# Designing a minibinder for a cystatin domain protein

The target is a cystatin domain-containing protein from Percomorphaceae, or possibly one domain of it.

Target sequence: MMGLRTLLLVSLFAALEPMLAAGSHRGRSMPGSPVNISREDRGLRRAVLAAAQFFNNQSNDAFLFKPSAVLGAQRQIIKGIRYFVDLEISRTVCRKRDDNNSNLSSCDLQPAGRLQQTIQCHTEVWVISWQNATRTQVFHCRA

Starting binder sequence: MVKKIKELVRKLIRENSGDEFKGNLKGLKITVKKSSVDPEEYLIKIVDKDGNKQIGVYYLDQDELLLYQ

Co-folded model of the target and the binder:
């Protein structure tokens, strides 16, 4: 009798405690936790351009790629800002040998056709504006 | 206090034409510096009465202050 009541109370409190604890502990508003951001976030533009430049430095493609869509993004405020981004990068009309990788915004996308290609990627970029530094820490794409 | 810091930062940006601006707010010494890479980005340094420093960035077009940890 007492054991069953105790088990029910413990189970009820245990189920409620994780929900209440999750809401009250190092919860959803803690400093330094990643938060979802708008595609219009100003610092995000630098982060996604840096990621595309990183891809272009490793690519053997004849053309440069640039960011073409942001599928989702988070930022984390640390000693700098780390961005976690799911994005699309797309082939441009700019050739890799023409040295436009520092100015991808000026490159038009390939029109629909044989040269058009869009790649989905995940990237994690640390931006330290006070040091004028950007570090692409994670970058991977799928076909 | 963040709202008042942003108001001072906007005022400094509006009223100055150089690359670095300084102001005071309730004993906080605030330095604002233009970013070399984004015209809407400003580098922020706050020094309190005890000399403790906090740095971050302000985005003028979004009125957003981000203070580093």
């Amino acid at each position: 009798m007492m054991g069953l009541r105790t088990l029910l109370l413990v189970s009820l409190f245990a189920a409620l405690e994780p929900m209440l604890a999750a809401g009250s502990h190092r919860g959803r508003s803690m400093p330094g936790s990643p938060v979802n951001i708008s595609r219009e976030d100003r610092g995000l533009r630098r982060a996604v351009l840096a990621a595309a430049q990183f891809f272009n430095n490793q690519s053997n493609d004849a053309f440069l790629f640039k960011p073409s869509a942001v599928l989702g993004a988070q930022r984390q405020i640390i000693k700098g800002i780390r961005y976690f981004v799911d994005l699309e990068i797309s082939r441009t009309v700019c050739r890799k040998r023409d040295d436009n990788n520092s100015n991808l915004s000026s490159c038009d996308l390939q029109p629909a056709g044989r040269l058009q290609q869009t790649i989905q990627c995940h990237t994690e970029v640390w931006v330290i504006s006070w040091q004028n530094a950007t570090r692409t820490q994670v970058f991977h794409c799928r076909a | 206090m963040v709202k008042k810091i942003k108001e001072l930062v906007r005022k400094l940006i509006r009223e100055n034409s150089g690359d670095e601006f300084k102001g005071n707010l309730k004993g906080l010494k605030i330095t604002v510096k233009k970013s070399s890479v984004d015209p809407e980005e400003y580098l922020i340094k706050i020094v309190d009465k005890d000399g403790n420093k906090q740095i971050g960035v302000y985005y003028l077009d979004q009125d957003e202050l981000l203070l580093y940890q």

All structures and outcomes here are computed predictions, and none has been checked by experiment.

## 1. E41M

Once E41M is in the sequence, predicted affinity falls far below that of the starting design, the current lead. Binder E41, on strand 3, forms a salt bridge with target R46 and a hydrogen bond to target S129. Methionine has no charge to offer arginine, which may be why the mutant finds no reliable binding pose.

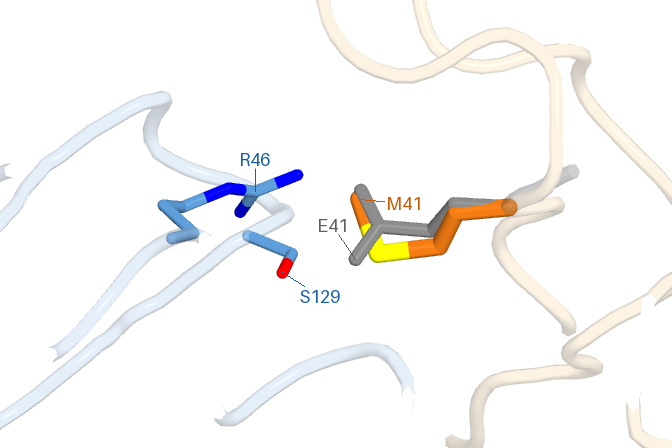
Binder E41M overlaid on the earlier pose near R46 and S129, with the old side chain gray, the new one orange and target residues blue. Throughout, dashed lines are the polar contacts of just the one model drawn; the text counts only contacts that most of the models share.

## 2. V37Q and L43I

Together, V37Q and L43I underperform the current lead in the model. In its loop, binder Q37 keeps valine's contact with target R46 and adds a hydrogen bond to target N132. On strand 3, binder I43 lies against target S129 and W130 as leucine did. However, target W130 loses its packing with binder K45 and a backbone hydrogen bond with binder G56. That may outweigh the new bond, though neither replacement can be blamed individually.

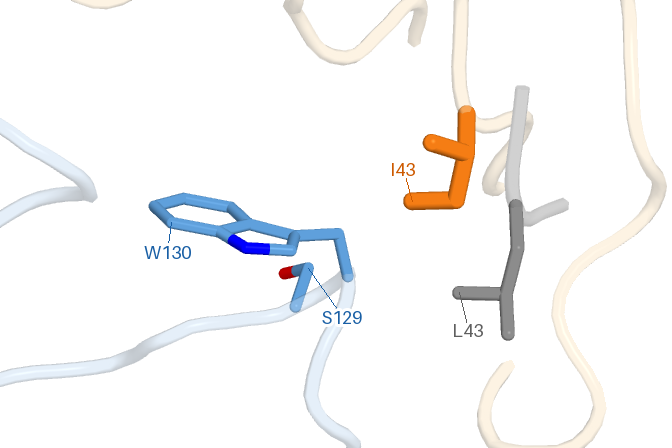
Binder L43I beside target S129 and W130.

## 3. V37F

The V37F mutant is predicted to engage the target more strongly and becomes the current lead. Valine reached only target R46, whereas phenylalanine covers R45, R46 and L49 on the target helix. A broad ring plausibly suits this patch, since arginine offers a hydrocarbon stem and a flat charged end, and leucine is nonpolar.

Binder S35 also gains a hydrogen bond to target R46, binder D38 a salt bridge with target R45, and binder Y59 a contact with target G43. Binder Y68 loses its packing against target W130.

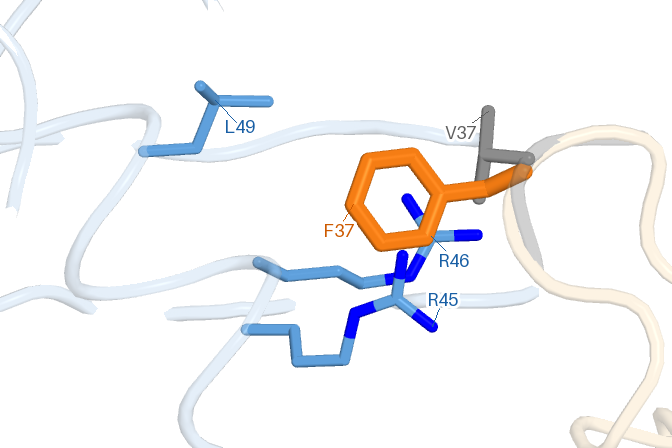
Binder V37F with target R45, R46 and L49, the old binder overlaid on the new pose.

## 4. Q54T

With Q54T installed, the design is expected to be a far inferior binder, and no dependable pose emerges. Binder Q54, on strand 4, has no stable contact with the target, and threonine is usually comfortable in a strand. The contacts do not explain the loss.

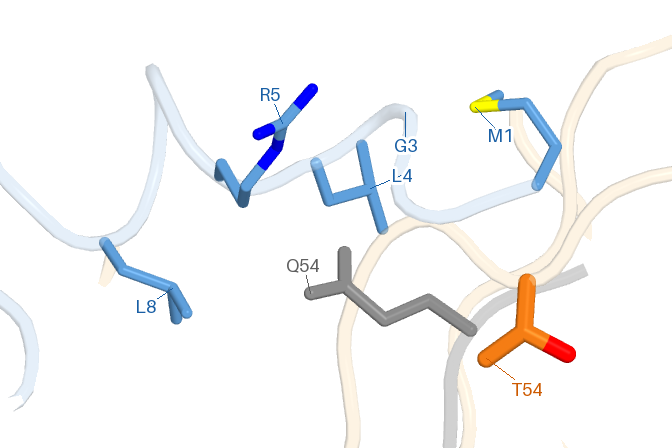
Binder Q54T overlaid on the earlier pose, with target M1, G3, L4, R5 and L8.

## 5. E41Y

With E41Y in place, computed affinity drops sharply and the pose becomes uncertain. Tyrosine can form hydrogen bonds, but it is bulky and neutral, so it cannot reproduce binder E41's salt bridge with target R46. Taken with the methionine mutant, this suggests that the position needs its negative charge.

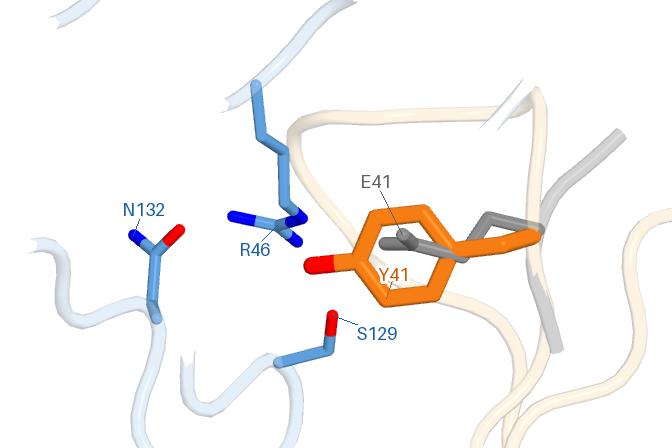
Binder E41Y overlaid on the earlier pose near target R46, S129 and N132.

## 6. Q62S

Q62S ranks far behind the current lead in predicted binding. From its loop, binder Q62 hydrogen-bonds to the backbone of target E40 and R42 and rests against target D41 and R42. Serine, though polar, is probably too short and makes no lasting contact. The binder shifts, its S35 loses the bond to target R46, and its F37 leaves target R45 and L49.

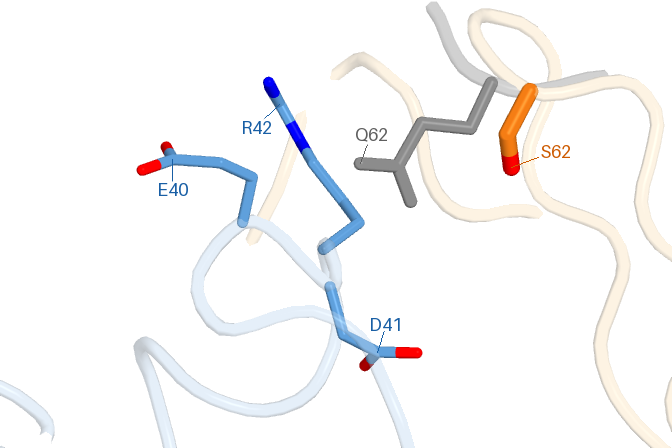
Binder Q62S beside target E40, D41 and R42.

## 7. Q54P

The Q54P mutant engages the target far more weakly in the model, with no trustworthy pose. Proline lacks a backbone NH and can disrupt a strand, but that cannot account for the similar result with threonine. Binder Q54 may have a structural role that its target contacts do not reveal.

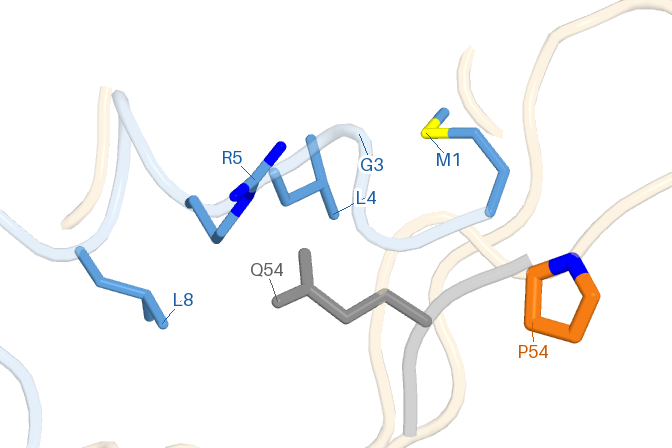
Binder Q54P overlaid on the earlier pose, with target M1, G3, L4, R5 and L8.

## 8. L67F

Carrying L67F, the design is predicted to be a much poorer binder. Binder L67, on strand 5, only grazes target I77, yet the mutant has no well-defined pose. Its neighbors L66 and Y68 both lie against the target, so a change here might disturb their placement, although the contacts do not establish this.

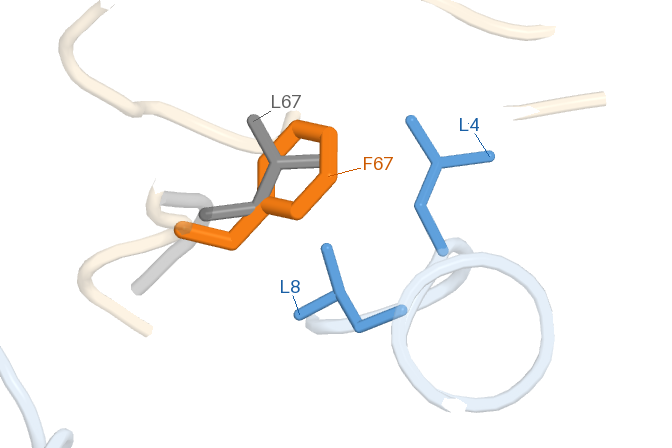
Binder L67F overlaid on the earlier pose, with target L4 and L8.

## 9. I46T

Once I46T is introduced, expected affinity is lower. Neither residue at this strand 3 position of the binder makes steady contact with the target. Elsewhere, binder I44 loses a backbone hydrogen bond to target W130, and binder L66 loses touch with target I77. A smaller, more polar side chain may support the binder's sheet less well.

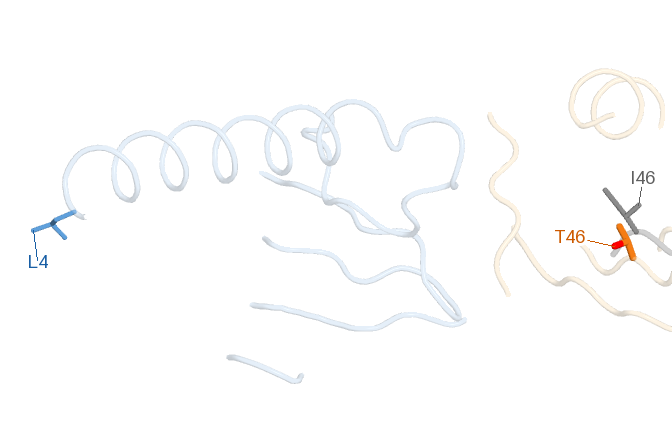
Binder I46T with target L4.

## 10. E64D

E64D falls far short of the current lead in the calculations and yields no reliable pose. Binder E64, on strand 5, forms a salt bridge with target R75 while lying near the like-charged target D41. Aspartate keeps the charge but is one methylene shorter. It may be unable to reach the arginine while avoiding the neighboring acid.

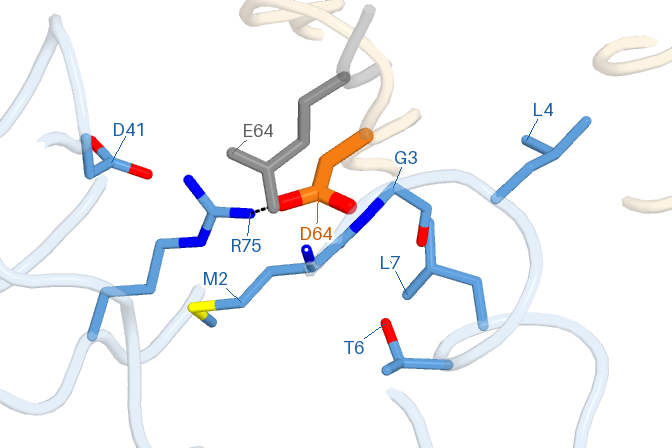
Binder E64D with nearby target residues, including D41 and R75.

## 11. E40L

The E40L mutant is predicted to hold the target more strongly and becomes the current lead, retaining V37F. The binder's loop residue E40 packed against target R42 without forming a salt bridge, and leucine keeps that packing. A nonpolar side chain may fit the arginine's stem while avoiding the cost of stripping water from a carboxylate. Binder Q62 also exchanges its hydrogen bond to the backbone of target E40 for one to target D41.

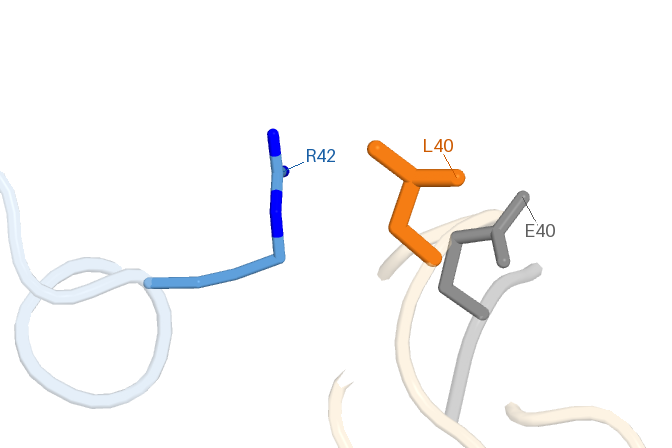
Binder E40L beside target R42.

## 12. S35D and L67Q

With S35D and L67Q installed, the modelled binder is far inferior and has no convincing pose. Binder S35, in a loop, hydrogen-bonds to target R46, which an aspartate could in principle also do. Glutamine makes binder position 67, at the edge of target I77, polar. The earlier loss with L67F casts suspicion on that position, but the two replacements cannot be separated.

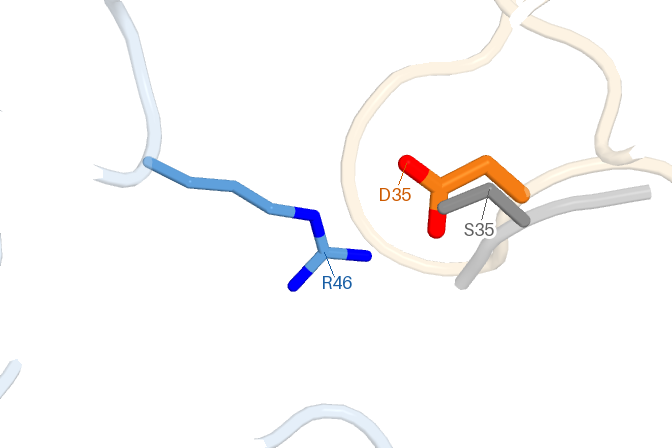
Binder S35D overlaid on the earlier pose near target R46.

## 13. E41R and N52F

Once E41R and N52F are in the sequence, predicted affinity is much lower and the pose is unresolved. Binder N52, on strand 4, only brushes target L4. At binder position 41, arginine puts a positive charge where glutamate paired with target R46. Losing that pairing fits both earlier mutants at this position, and repulsion could add to it, but N52F may also contribute.

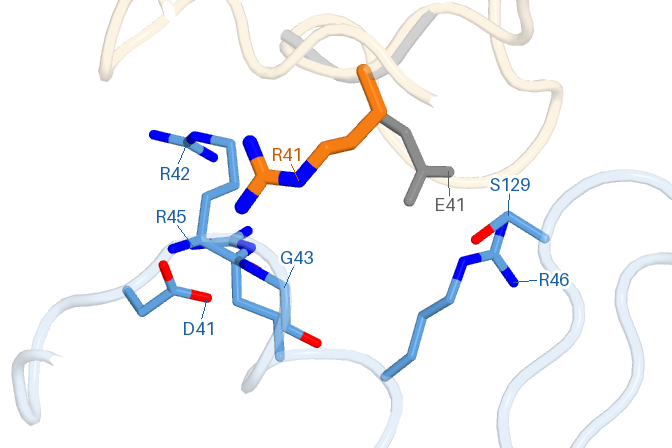
Binder E41R overlaid on the earlier pose near target R42, R45, R46 and S129.

## 14. L28I and Y68M

The pair L28I and Y68M substantially underperforms the current lead in the model. Binder position 28, on strand 2, has no stable target contact before or after. Binder Y68, in the terminal loop, packs against target K79, G80 and I81 and hydrogen-bonds to the backbone of target S129. Methionine touches target I77, G80 and I81 but loses K79 and the hydrogen bond.

The pose shifts, separating binder E41 from target S129 and binder L66 from target I77, while binder Q62 returns to its earlier bonding. Removing the tyrosine is the likelier cause, though L28I could affect the fold.

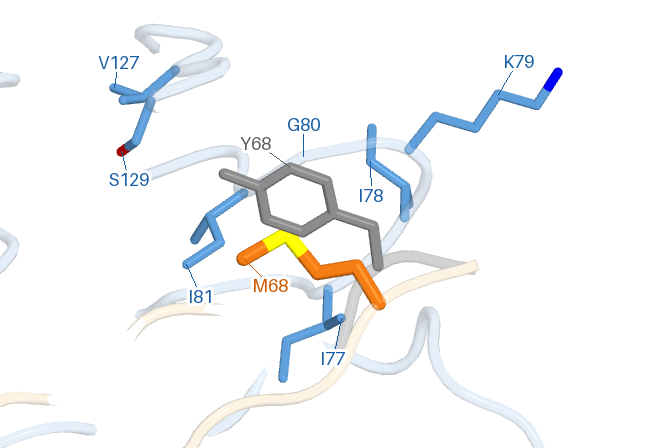
Binder Y68M with target residues including I77, K79, G80, I81 and S129.

## 15. V2E and I55Y

The mutant with V2E and I55Y is expected to engage the target more strongly and becomes the current lead, keeping V37F and E40L. Binder position 2, on helix 1, has no steady target contact in either form. On strand 4, binder Y55 packs against target W130 as isoleucine did, and its ring may suit the broad indole better. The gain cannot be assigned to either replacement alone.

Binder T31 now touches target W130, and binder Y68 reaches target I128. Binder E41 loses its hydrogen bond to target S129, suggesting that its salt bridge is the more important interaction.

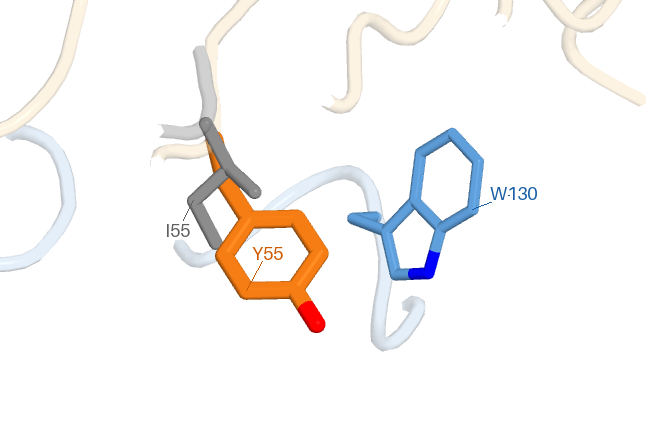
Binder I55Y beside target W130.

## 16. I44L

With I44L installed, the design is predicted to be an inferior binder. At this strand 3 position of the binder, both isomers make only glancing contact with target W130, so the contacts leave the result unexplained. Isoleucine's greater preference for strands is one possibility.

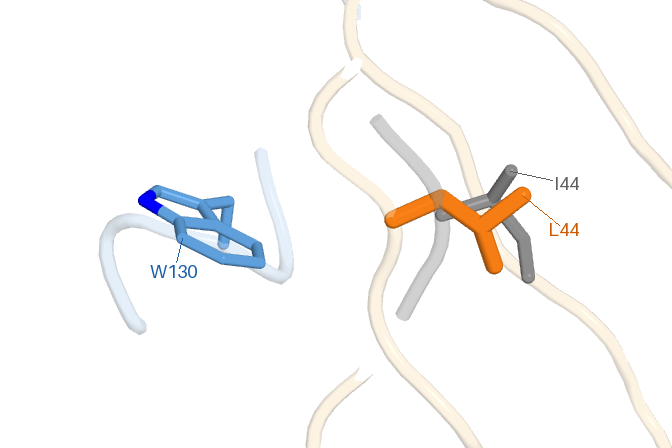
Binder I44L near target W130.

## What the target asks of a binder

The best design is mutant 15, which carries V2E, V37F, E40L and I55Y and is predicted to bind far better than the starting design.

Final binder sequence: MEKKIKELVRKLIRENSGDEFKGNLKGLKITVKKSSFDPLEYLIKIVDKDGNKQYGVYYLDQDELLLYQ

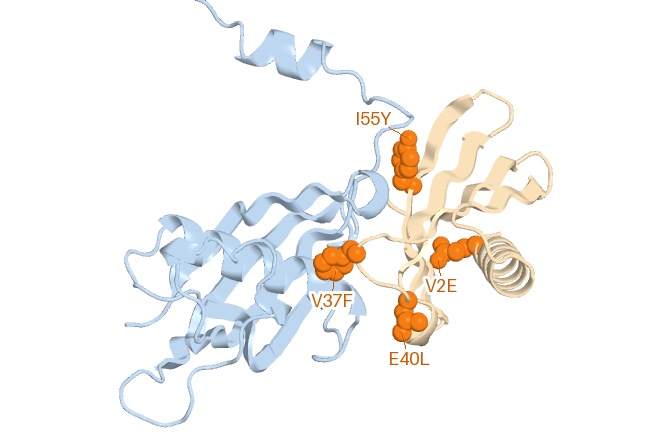
The final complex, with the target pale blue, the binder pale orange and side chains that differ from the start shown as orange spheres.

Along the target helix bearing R42, R45 and R46, the predictions favor a mixture of charge pairing and nonpolar cover. Binder E41 pairs with target R46, binder D38 with target R42 and R45, and binder D61 with target R42. Beside these acids, an aromatic ring at binder position 37 and leucine at 40 suit the arginines' packing surfaces. Reach also appears to matter, with glutamine preferred at binder position 62 for the target's D41–R42 segment and glutamate at 64 for target R75.

Target W130 is surrounded by binder T31, K33, L43, K45 and Y55, with tyrosine at 55 favored at least in combination with V2E. The target's I77–I81 stretch is met by binder L66, Y68 and Q69, where the tyrosine offers both packing and a hydrogen bond to the backbone of target S129.

The predictions argue against removing the charge at binder position 41 or shortening the side chains at 62 and 64. They also favor keeping the binder's strand residues I44, I46, Q54 and L67, where every replacement tried lowers computed binding even though these residues have little direct contact with the target.